Mutating a minibinder against the head-tail joining protein of Candidatus Desulfatibia profunda

Target sequence: MTFSSQLTTDLAVFFNTDEFAETVIYTATGGIAASITAIVTREGEGQEPYVRGIFTATALVLVKKSEVATPRHGDIYAFDSQTWEHDPGRGVVYEDAQLYEVALRRVD

Starting minibinder: SSRSAVRVLDRIFRYARKHKGDRKKLLALFAELRDLVRDPEIDPPLRRLARHVVDRGDSLTADEMVVHFQLLAAIGRKQQ

In silico complex, binder last:
């Protein structure tokens, strides 16, 4: 992985927990809980009650590959005093050399 | 409005993703981003980040530009 010093410096700016990012507890499938820093976008409830599917909240998390190396079904994220799972249908919605964006759904 | 800024940032990122590796096309997006920085309706923390990215400008590689645009789009959506 090629990683420029400017991008490294700027990741710290973007993942600033005082303004944009939040501490999230990430548990990889079969792994242990770890504290990570994520940019969380809360999407709200996904579908109407009368439609086959999920009547639960969804979210997106933008995470650093240094903290979430292999996102997959079974991964758990804890924030808002709730448990969120790697969405089996949507999953990873964006990837580059440094980042993943992962779709989540609330487990309750 | 912040909705307007979010749509602009999403469009910038989608264009950047589509033309990943095309440095000339990616550099052209900074003009649009500079216009966004001047929008009086933009949320101040988002304006500061957008200005930071504008100031990096052509010092970034094409790959770095795409990552910066993704981060701005994600933060814009979060602030909405």
């Amino acid at each position: 992985m090629t990683f420029s010093s400017q991008l490294t410096t700027d990741l710290a700016v973007f993942f600033n927990t005082d303004e944009f990012a939040e501490t999230v507890i990430y548990t990889a499938t079969g792994g242990i809980a770890a504290s990570i820093t994520a940019i969380v976008t809360r999407e709200g409830e996904g579908q109407e009650p009368y439609v086959r599917g999920i009547f639960t909240a969804t979210a997106l998390v933008l995470v650093k590959k240094s903290e979430v190396a292999t996102p997959r079904h079974g991964d758990i994220y804890a924030f808002d005093s709730q448990t969120w799972e790697h969405d089996p249908g949507r999953g990873v919605v964006y990837e580059d050399a440094q980042l993943y964006e992962v779709a989540l759904r609330r487990v309750d | 409005s912040s909705r307007s800024a979010v749509r602009v940032l999403d469009r910038i990122f989608r264009y950047a993703r589509k033309h990943k590796g095309d440095r000339k096309k990616l550099l052209a997006l900074f003009a649009e981003l500079r216009d966004l920085v001047r929008d009086p309706e933009i949320d101040p923390p988002l304006r500061r980040l957008a200005r930071h990215v504008v100031d990096r400008g052509d010092s970034l590689t094409a790959d770095e530009m795409v990552v910066h645009f993704q981060l701005l789009a994600a933060i814009g959506r979060k602030q909405q």

All structures and binding outcomes described here are computational predictions, and none has been measured.

1. The binder is modified by Arg48Tyr, and its predicted affinity for the target falls. Arg48, in the binder's third helix, forms a salt bridge with Glu19 in a target loop. Tyrosine has no positive charge to offer that carboxylate and finds no lasting contact of its own. The starting sequence remains the working design.

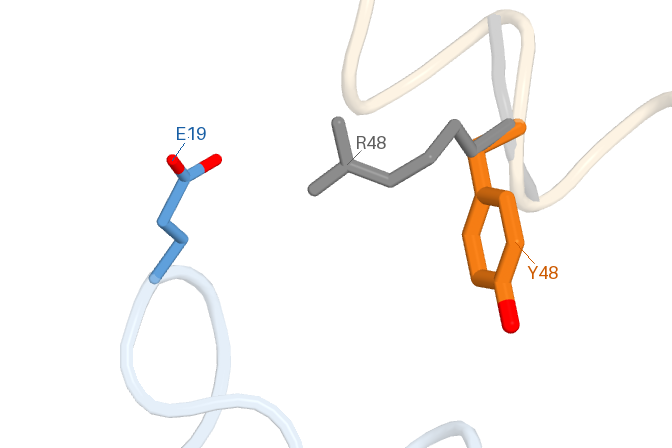
Arg48Tyr beside target Glu19, with the old side chain in gray, the new one in orange and target residues in blue. Throughout, dashed lines are the polar contacts of just the one model drawn; the text follows the consensus of the predictions, so the two can differ.

2. Predicted binding after Arg48Leu is worse than that of the working design. Leucine also gives up the salt bridge to target Glu19 and makes no steady contact in its place. With both an aromatic and an aliphatic replacement faring poorly, the charge pair is probably what matters, and Arg48 stays.

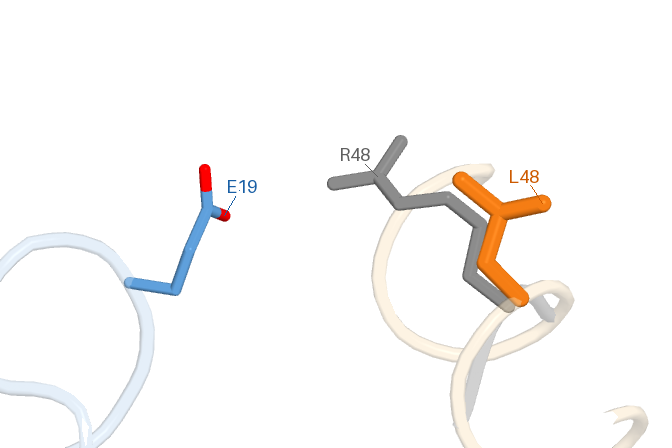
Arg48Leu with target Glu19.

3. After Arg17Gly, the binder is expected to bind about as before. Arg17, in the first helix, only grazes target Val93 and Tyr94, and glycine loses that touch. Elsewhere, binder Val67 gains contact with target Gln98, while binder His68 loses its packing against target Phe14. The arginine seems to contribute little here, but removing it brings no advantage, so it is retained.

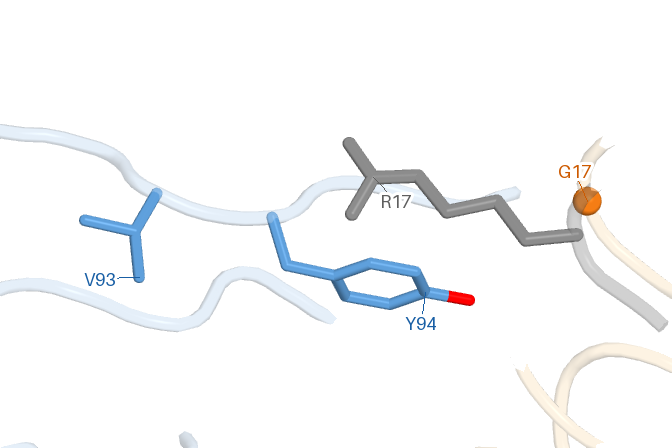
Arg17Gly with target Val93 and Tyr94.

4. The Pro45Glu variant's affinity is estimated to be far lower than that of the working design. Pro45, in the third helix, rests against target Phe20. Glutamate still reaches that ring, but it also brings a negative charge up against target Glu19. Repulsion between the carboxylates is a plausible cause, and the mutation is dropped.

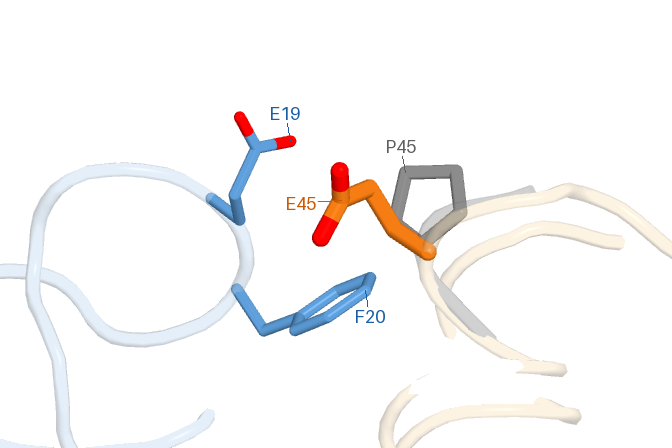
Pro45Glu with target Glu19 and Phe20.

5. With Ile75Arg, the binder's predicted affinity falls sharply. Ile75, in the fourth helix, sits in a hydrophobic patch formed by target Phe14, Phe20 and Ile39. The arginine variant cannot be placed reliably on the target, so its contacts are unknown. Losing a well-fitted nonpolar side chain, and putting a charge in its place, would be expected to cost a great deal. Ile75 stays.

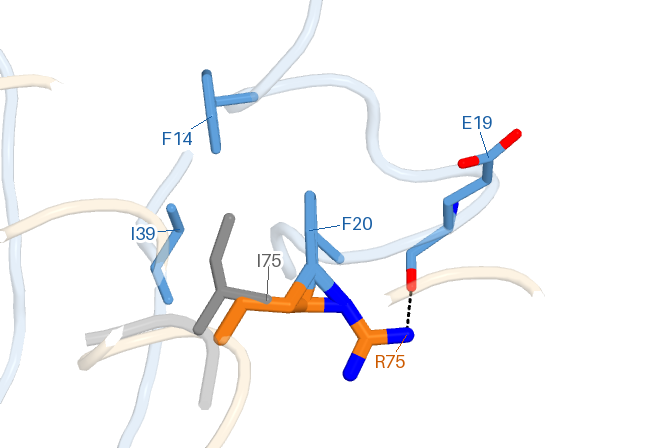
Ile75Arg with target Phe14, Glu19, Phe20 and Ile39.

6. Binding after Gln79Tyr is predicted to be better than that of the working design. Near the end of the fourth helix, old and new side chains alike only brush target Phe20. Binder Arg77 gains a hydrogen bond to target Thr41, while binder Pro45 and Leu72 lose packing against target Phe20 and Phe14, respectively. These mixed shifts do not clearly explain the gain. Tyr79 enters the working design.

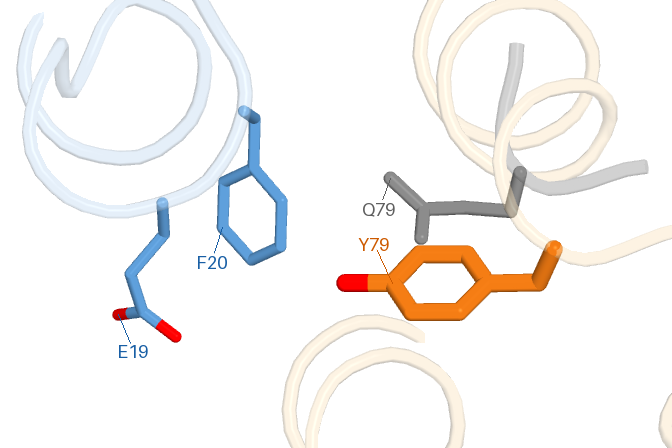
Gln79Tyr with target Glu19 and Phe20.

7. After His68Tyr, the binder is predicted to bind more loosely. His68, in the fourth helix, lies against target Leu7, Asp10 and Phe14 and hydrogen-bonds to Asp10. Tyrosine does all of the same, and other contacts appear, including a hydrogen bond from binder Gln70 to target Glu101. The contacts therefore do not account for the loss. The working design keeps His68.

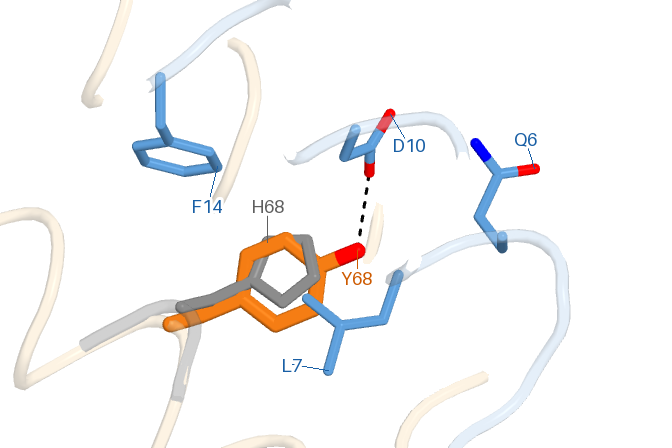
His68Tyr with target Gln6, Leu7, Asp10 and Phe14.

8. The Leu60Tyr variant's affinity is estimated to be lower than that of the working design. Leu60, in the loop between the third and fourth helices, makes only glancing contact with target Gln6. Tyrosine adds a hydrogen bond to target Asp10, and binder Lys78 gains one to the backbone of target Phe20, but binder Val53 loses contact with target Phe14. The new bonds may not repay the disturbed nonpolar packing, and Leu60 is retained.

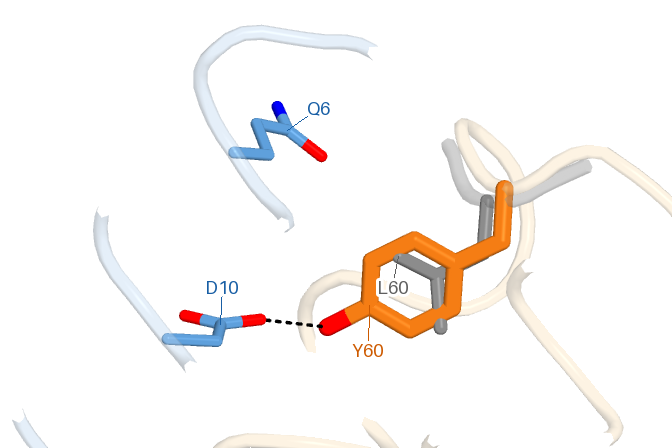
Leu60Tyr with target Gln6 and Asp10.

9. The mutation Val67Phe lowers predicted affinity steeply. Val67, in the fourth helix, fits against target Leu7, Asp96 and Leu99. Phenylalanine keeps these neighbours and reaches target Leu11 and Gln98 too. However, binder Arg17, Val53 and Leu71 lose contact with target Tyr94, Phe14 and Phe15, respectively. The ring seems too large for the site and may wedge the surfaces apart. It is not carried forward.

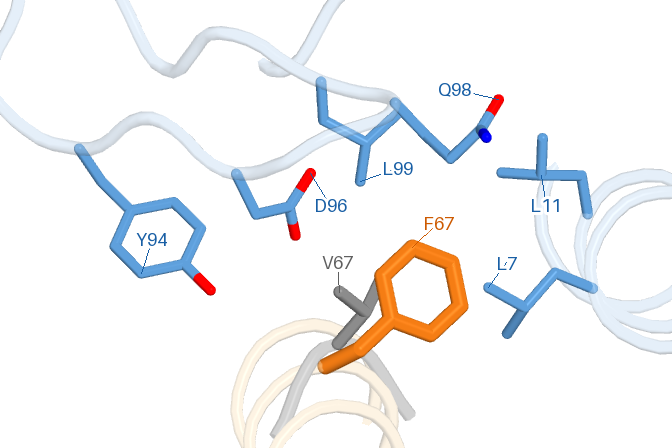
Val67Phe with target Leu7, Leu11, Tyr94, Asp96, Gln98 and Leu99.

10. Modelled binding after Ile75Ala is far worse than that of the working design. Alanine still touches target Phe20 but no longer reaches Phe14 or Ile39. Binder Leu72, Ala74 and Tyr79 pick up contacts around the patch, apparently without making up the loss. Together with the arginine result, this suggests that the position needs a side chain that is both nonpolar and large enough to fill the space. Ile75 stays.

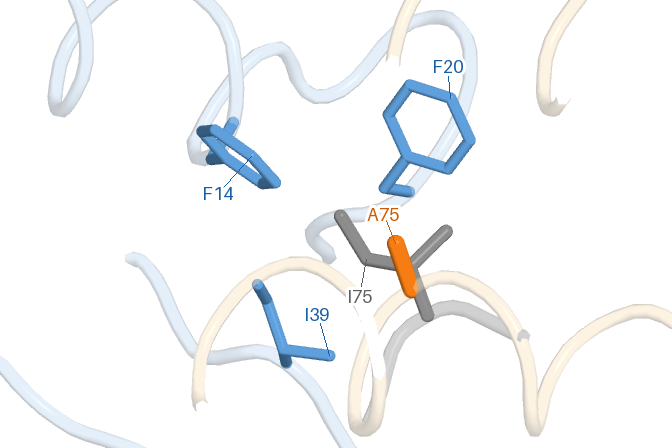
Ile75Ala with target Phe14, Phe20 and Ile39.

11. After Ala74His, the binder is expected to bind much more loosely. Ala74, in the fourth helix, lies just within reach of Ile39, Thr41 and Leu62 on the target's strands. Histidine presses against target Ile39, Leu62 and Glu101 and hydrogen-bonds to Glu101, while binder Arg77 loses its bond to target Thr41. A bulky polar ring probably crowds a spot that suits a methyl group, so alanine is kept.

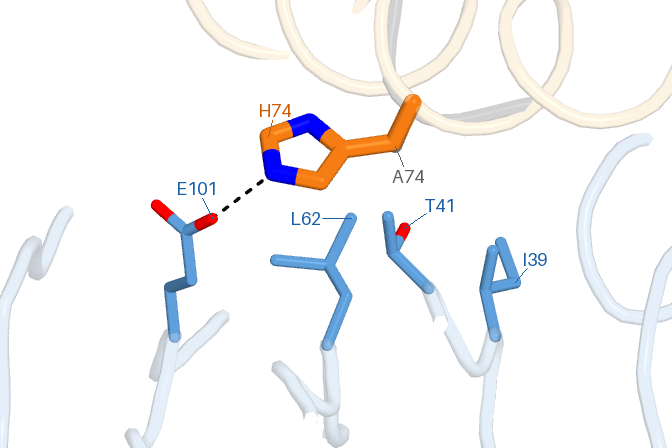
Ala74His with target Ile39, Thr41, Leu62 and Glu101.

12. The Val67Thr variant's affinity is estimated to be higher than that of the working design. Threonine is about the size of valine but replaces a methyl with a hydroxyl. It loses packing against target Leu7, stays against Leu99 and now hydrogen-bonds to Asp96. Binder His52 also gains contact with target Val13 and Phe14, and binder Gln70 bonds to target Glu101. Unlike phenylalanine, threonine seems to suit this partly polar site without crowding it. Thr67 joins Tyr79 in the working design.

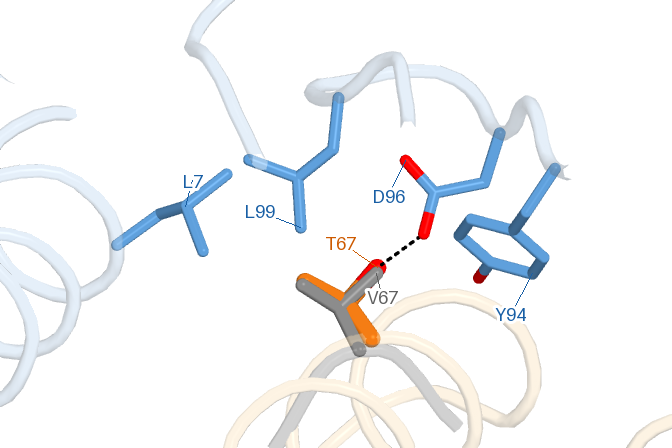
Val67Thr with target Leu7, Tyr94, Asp96 and Leu99.

13. Leu72Ala and Ile75Pro are made together, and predicted affinity drops heavily. Both lie in the fourth helix, where Leu72 only skims target Phe14 and Ile75 fills the patch of target Phe14, Phe20 and Ile39. No dependable binding arrangement emerges for the variant. Proline tends to break helices and removes an isoleucine that has already proved sensitive, making it the likelier cause, though the pair does not separate their effects. Neither is kept.

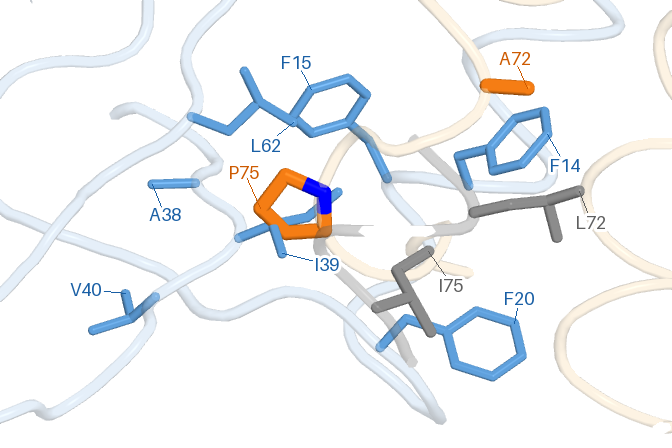
Leu72Ala and Ile75Pro laid onto the earlier design's pose, with target residues including Phe14, Phe15, Phe20, Ile39 and Leu62.

14. Predicted binding after Lys20Pro is on par with that of the working design. Lys20, in a binder loop, makes marginal contact with target Glu95, and proline makes none that persists. Opposite charges that scarcely meet at the rim of an interface may be worth little. The working design is unchanged.

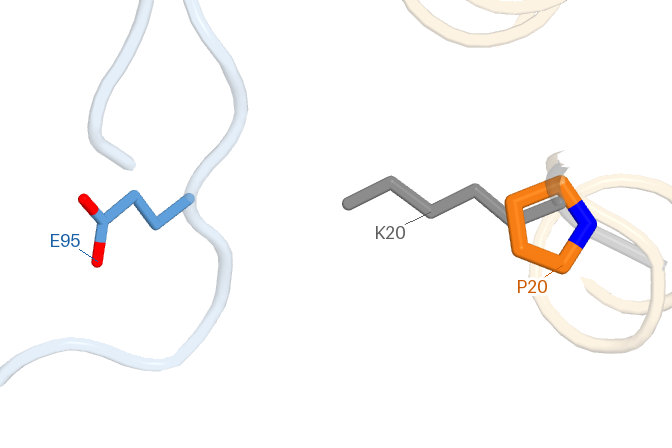
Lys20Pro with target Glu95.

15. After Pro45Asp, the binder is predicted to bind more loosely. In the present working design, Pro45 only lightly touches target Glu19 and Phe20. Aspartate, like glutamate before it, places a negative charge near Glu19. Both acidic replacements thus point to repulsion from this target loop, and Pro45 stays.

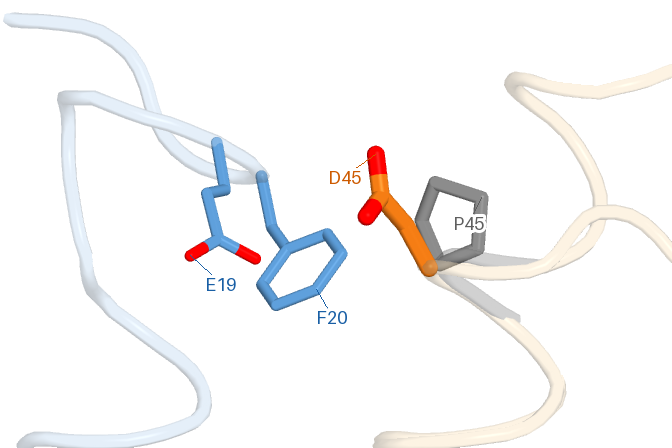
Pro45Asp with target Glu19 and Phe20.

16. The Leu71Ile variant's affinity is estimated to be lower than that of the working design. Leu71, in the middle of the fourth helix, nestles among target Phe14, Phe15, Leu62 and Leu99. Isoleucine has the same volume but branches nearer the backbone, and it loses Phe15 and Leu62. Shape appears to matter here as well as hydrophobicity, so leucine is retained.

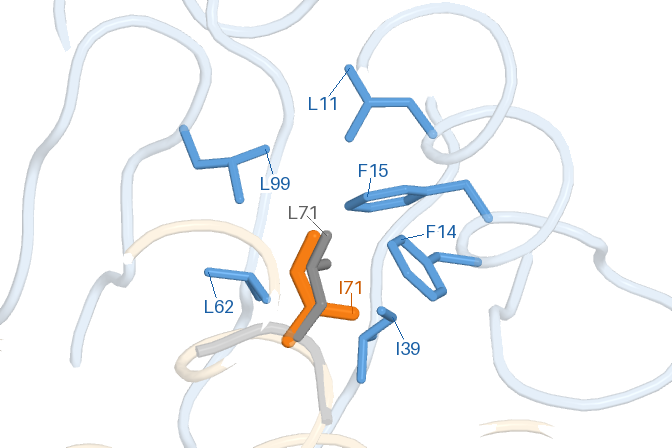
Leu71Ile with target Leu11, Phe14, Phe15, Ile39, Leu62 and Leu99.

17. The binder is modified by His52Leu, and its predicted affinity rises. His52, in the third helix, hydrogen-bonds to target Asp10 and lies against Val13 and Phe14. Leucine gives up the hydrogen bond and the Phe14 contact, resting instead against Asp10 and Val13, and binder Val53 also loses touch with Phe14. A nonpolar side chain may be cheaper to bury beside Val13, but the contacts alone do not explain the gain. Leu52 is carried forward.

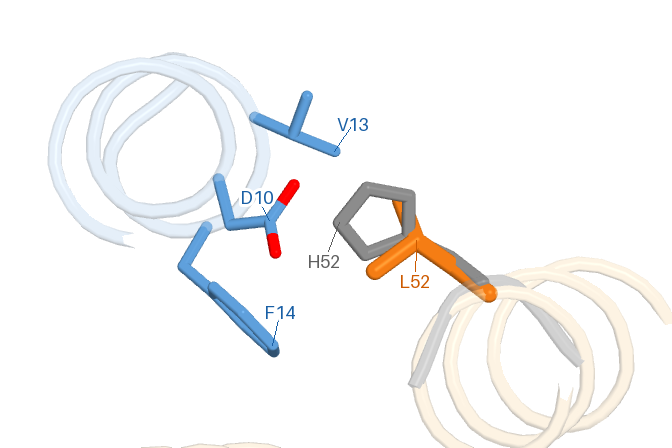
His52Leu with target Asp10, Val13 and Phe14.

18. Binding after His68Tyr and Gln70Ala together is predicted to be better than that of the working design. Tyr68 preserves histidine's contacts with target Leu7, Asp10 and Phe14, including the hydrogen bond to Asp10. Ala70, further along the fourth helix, still touches target Tyr94 but gives up glutamine's contact with Leu62 and its bond to Glu101. Binder Leu52, Val66 and Thr67 gain packing against target Phe14, Tyr94 and Asp96, respectively, perhaps because the helix seats more closely. His68Tyr was unfavorable alone, but that design lacked Thr67 and Leu52, and Gln70Ala is untested alone, so neither mutation can be given the credit. Both enter the working design.

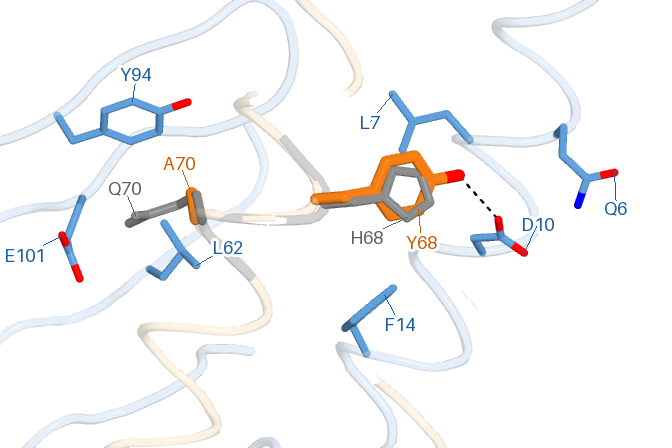
His68Tyr and Gln70Ala with target Gln6, Leu7, Asp10, Phe14, Leu62, Tyr94 and Glu101.

19. After Leu49Ile, the binder is expected to bind about as before. At this third-helix position, both side chains lie against target Phe14 and Phe20, and binder Val53 and Tyr79 add contacts with those same rings. The site seems more tolerant of altered branching than position 71 is. With no clear advantage, the mutation is left out.

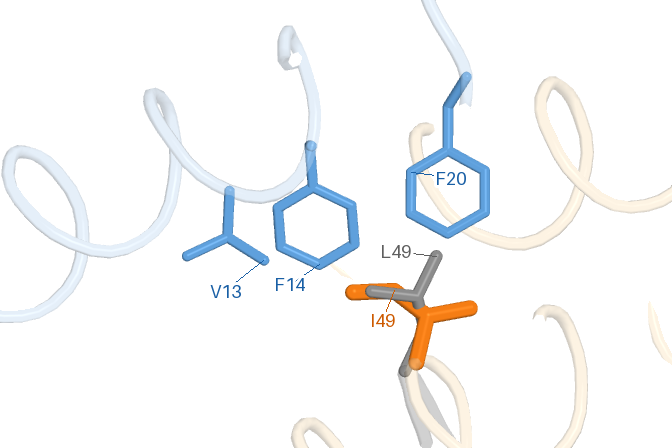
Leu49Ile with target Val13, Phe14 and Phe20.

The best design overall is variant 18, which carries His52Leu, Val67Thr, His68Tyr, Gln70Ala and Gln79Tyr. It is predicted to bind far better than the starting minibinder, and its interface is modelled with confidence.

Final sequence: SSRSAVRVLDRIFRYARKHKGDRKKLLALFAELRDLVRDPEIDPPLRRLARLVVDRGDSLTADEMVTYFALLAAIGRKYQ

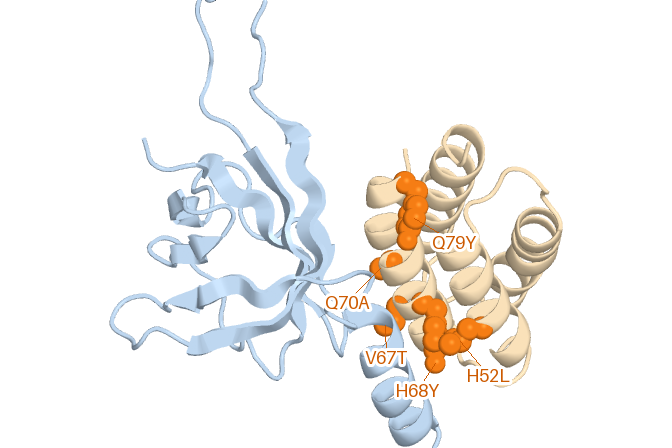
The whole final complex, with the target in pale blue, the binder in pale orange and the side chains that differ from the start as orange spheres.

The predictions favor a binder whose third and fourth helices cover the target's hydrophobic surface with closely fitted side chains. Binder Leu71 reaches target Leu11, Phe14, Phe15 and Leu99, and binder Ile75 fills the patch of target Phe14, Phe20 and Ile39. Leucine or isoleucine serves at binder position 49, and leucine is preferred to histidine at 52, beside target Val13 and Phe14. Small residues suit the tight spots: alanine at 74, against target Leu62, and threonine at 67, where it can hydrogen-bond to target Asp96. Tyr68 is favored in a design that also has Ala70, and Tyr79 is predicted to help for reasons that remain unclear.

Around this core, the modelled interface pairs positive binder residues with the target's acids: Arg48 with Glu19, Arg56 with Asp10, Arg77 with Glu101 and Lys78 with Glu22. Of these, only Arg48 is tested by mutation, and both uncharged replacements weaken predicted binding. The predictions argue against acidic residues at binder position 45, bulky rings at 67 or 74, tyrosine at 60, isoleucine at 71, and a small or charged residue at 75. They favor a good fit over added contacts that disturb the neighbouring packing.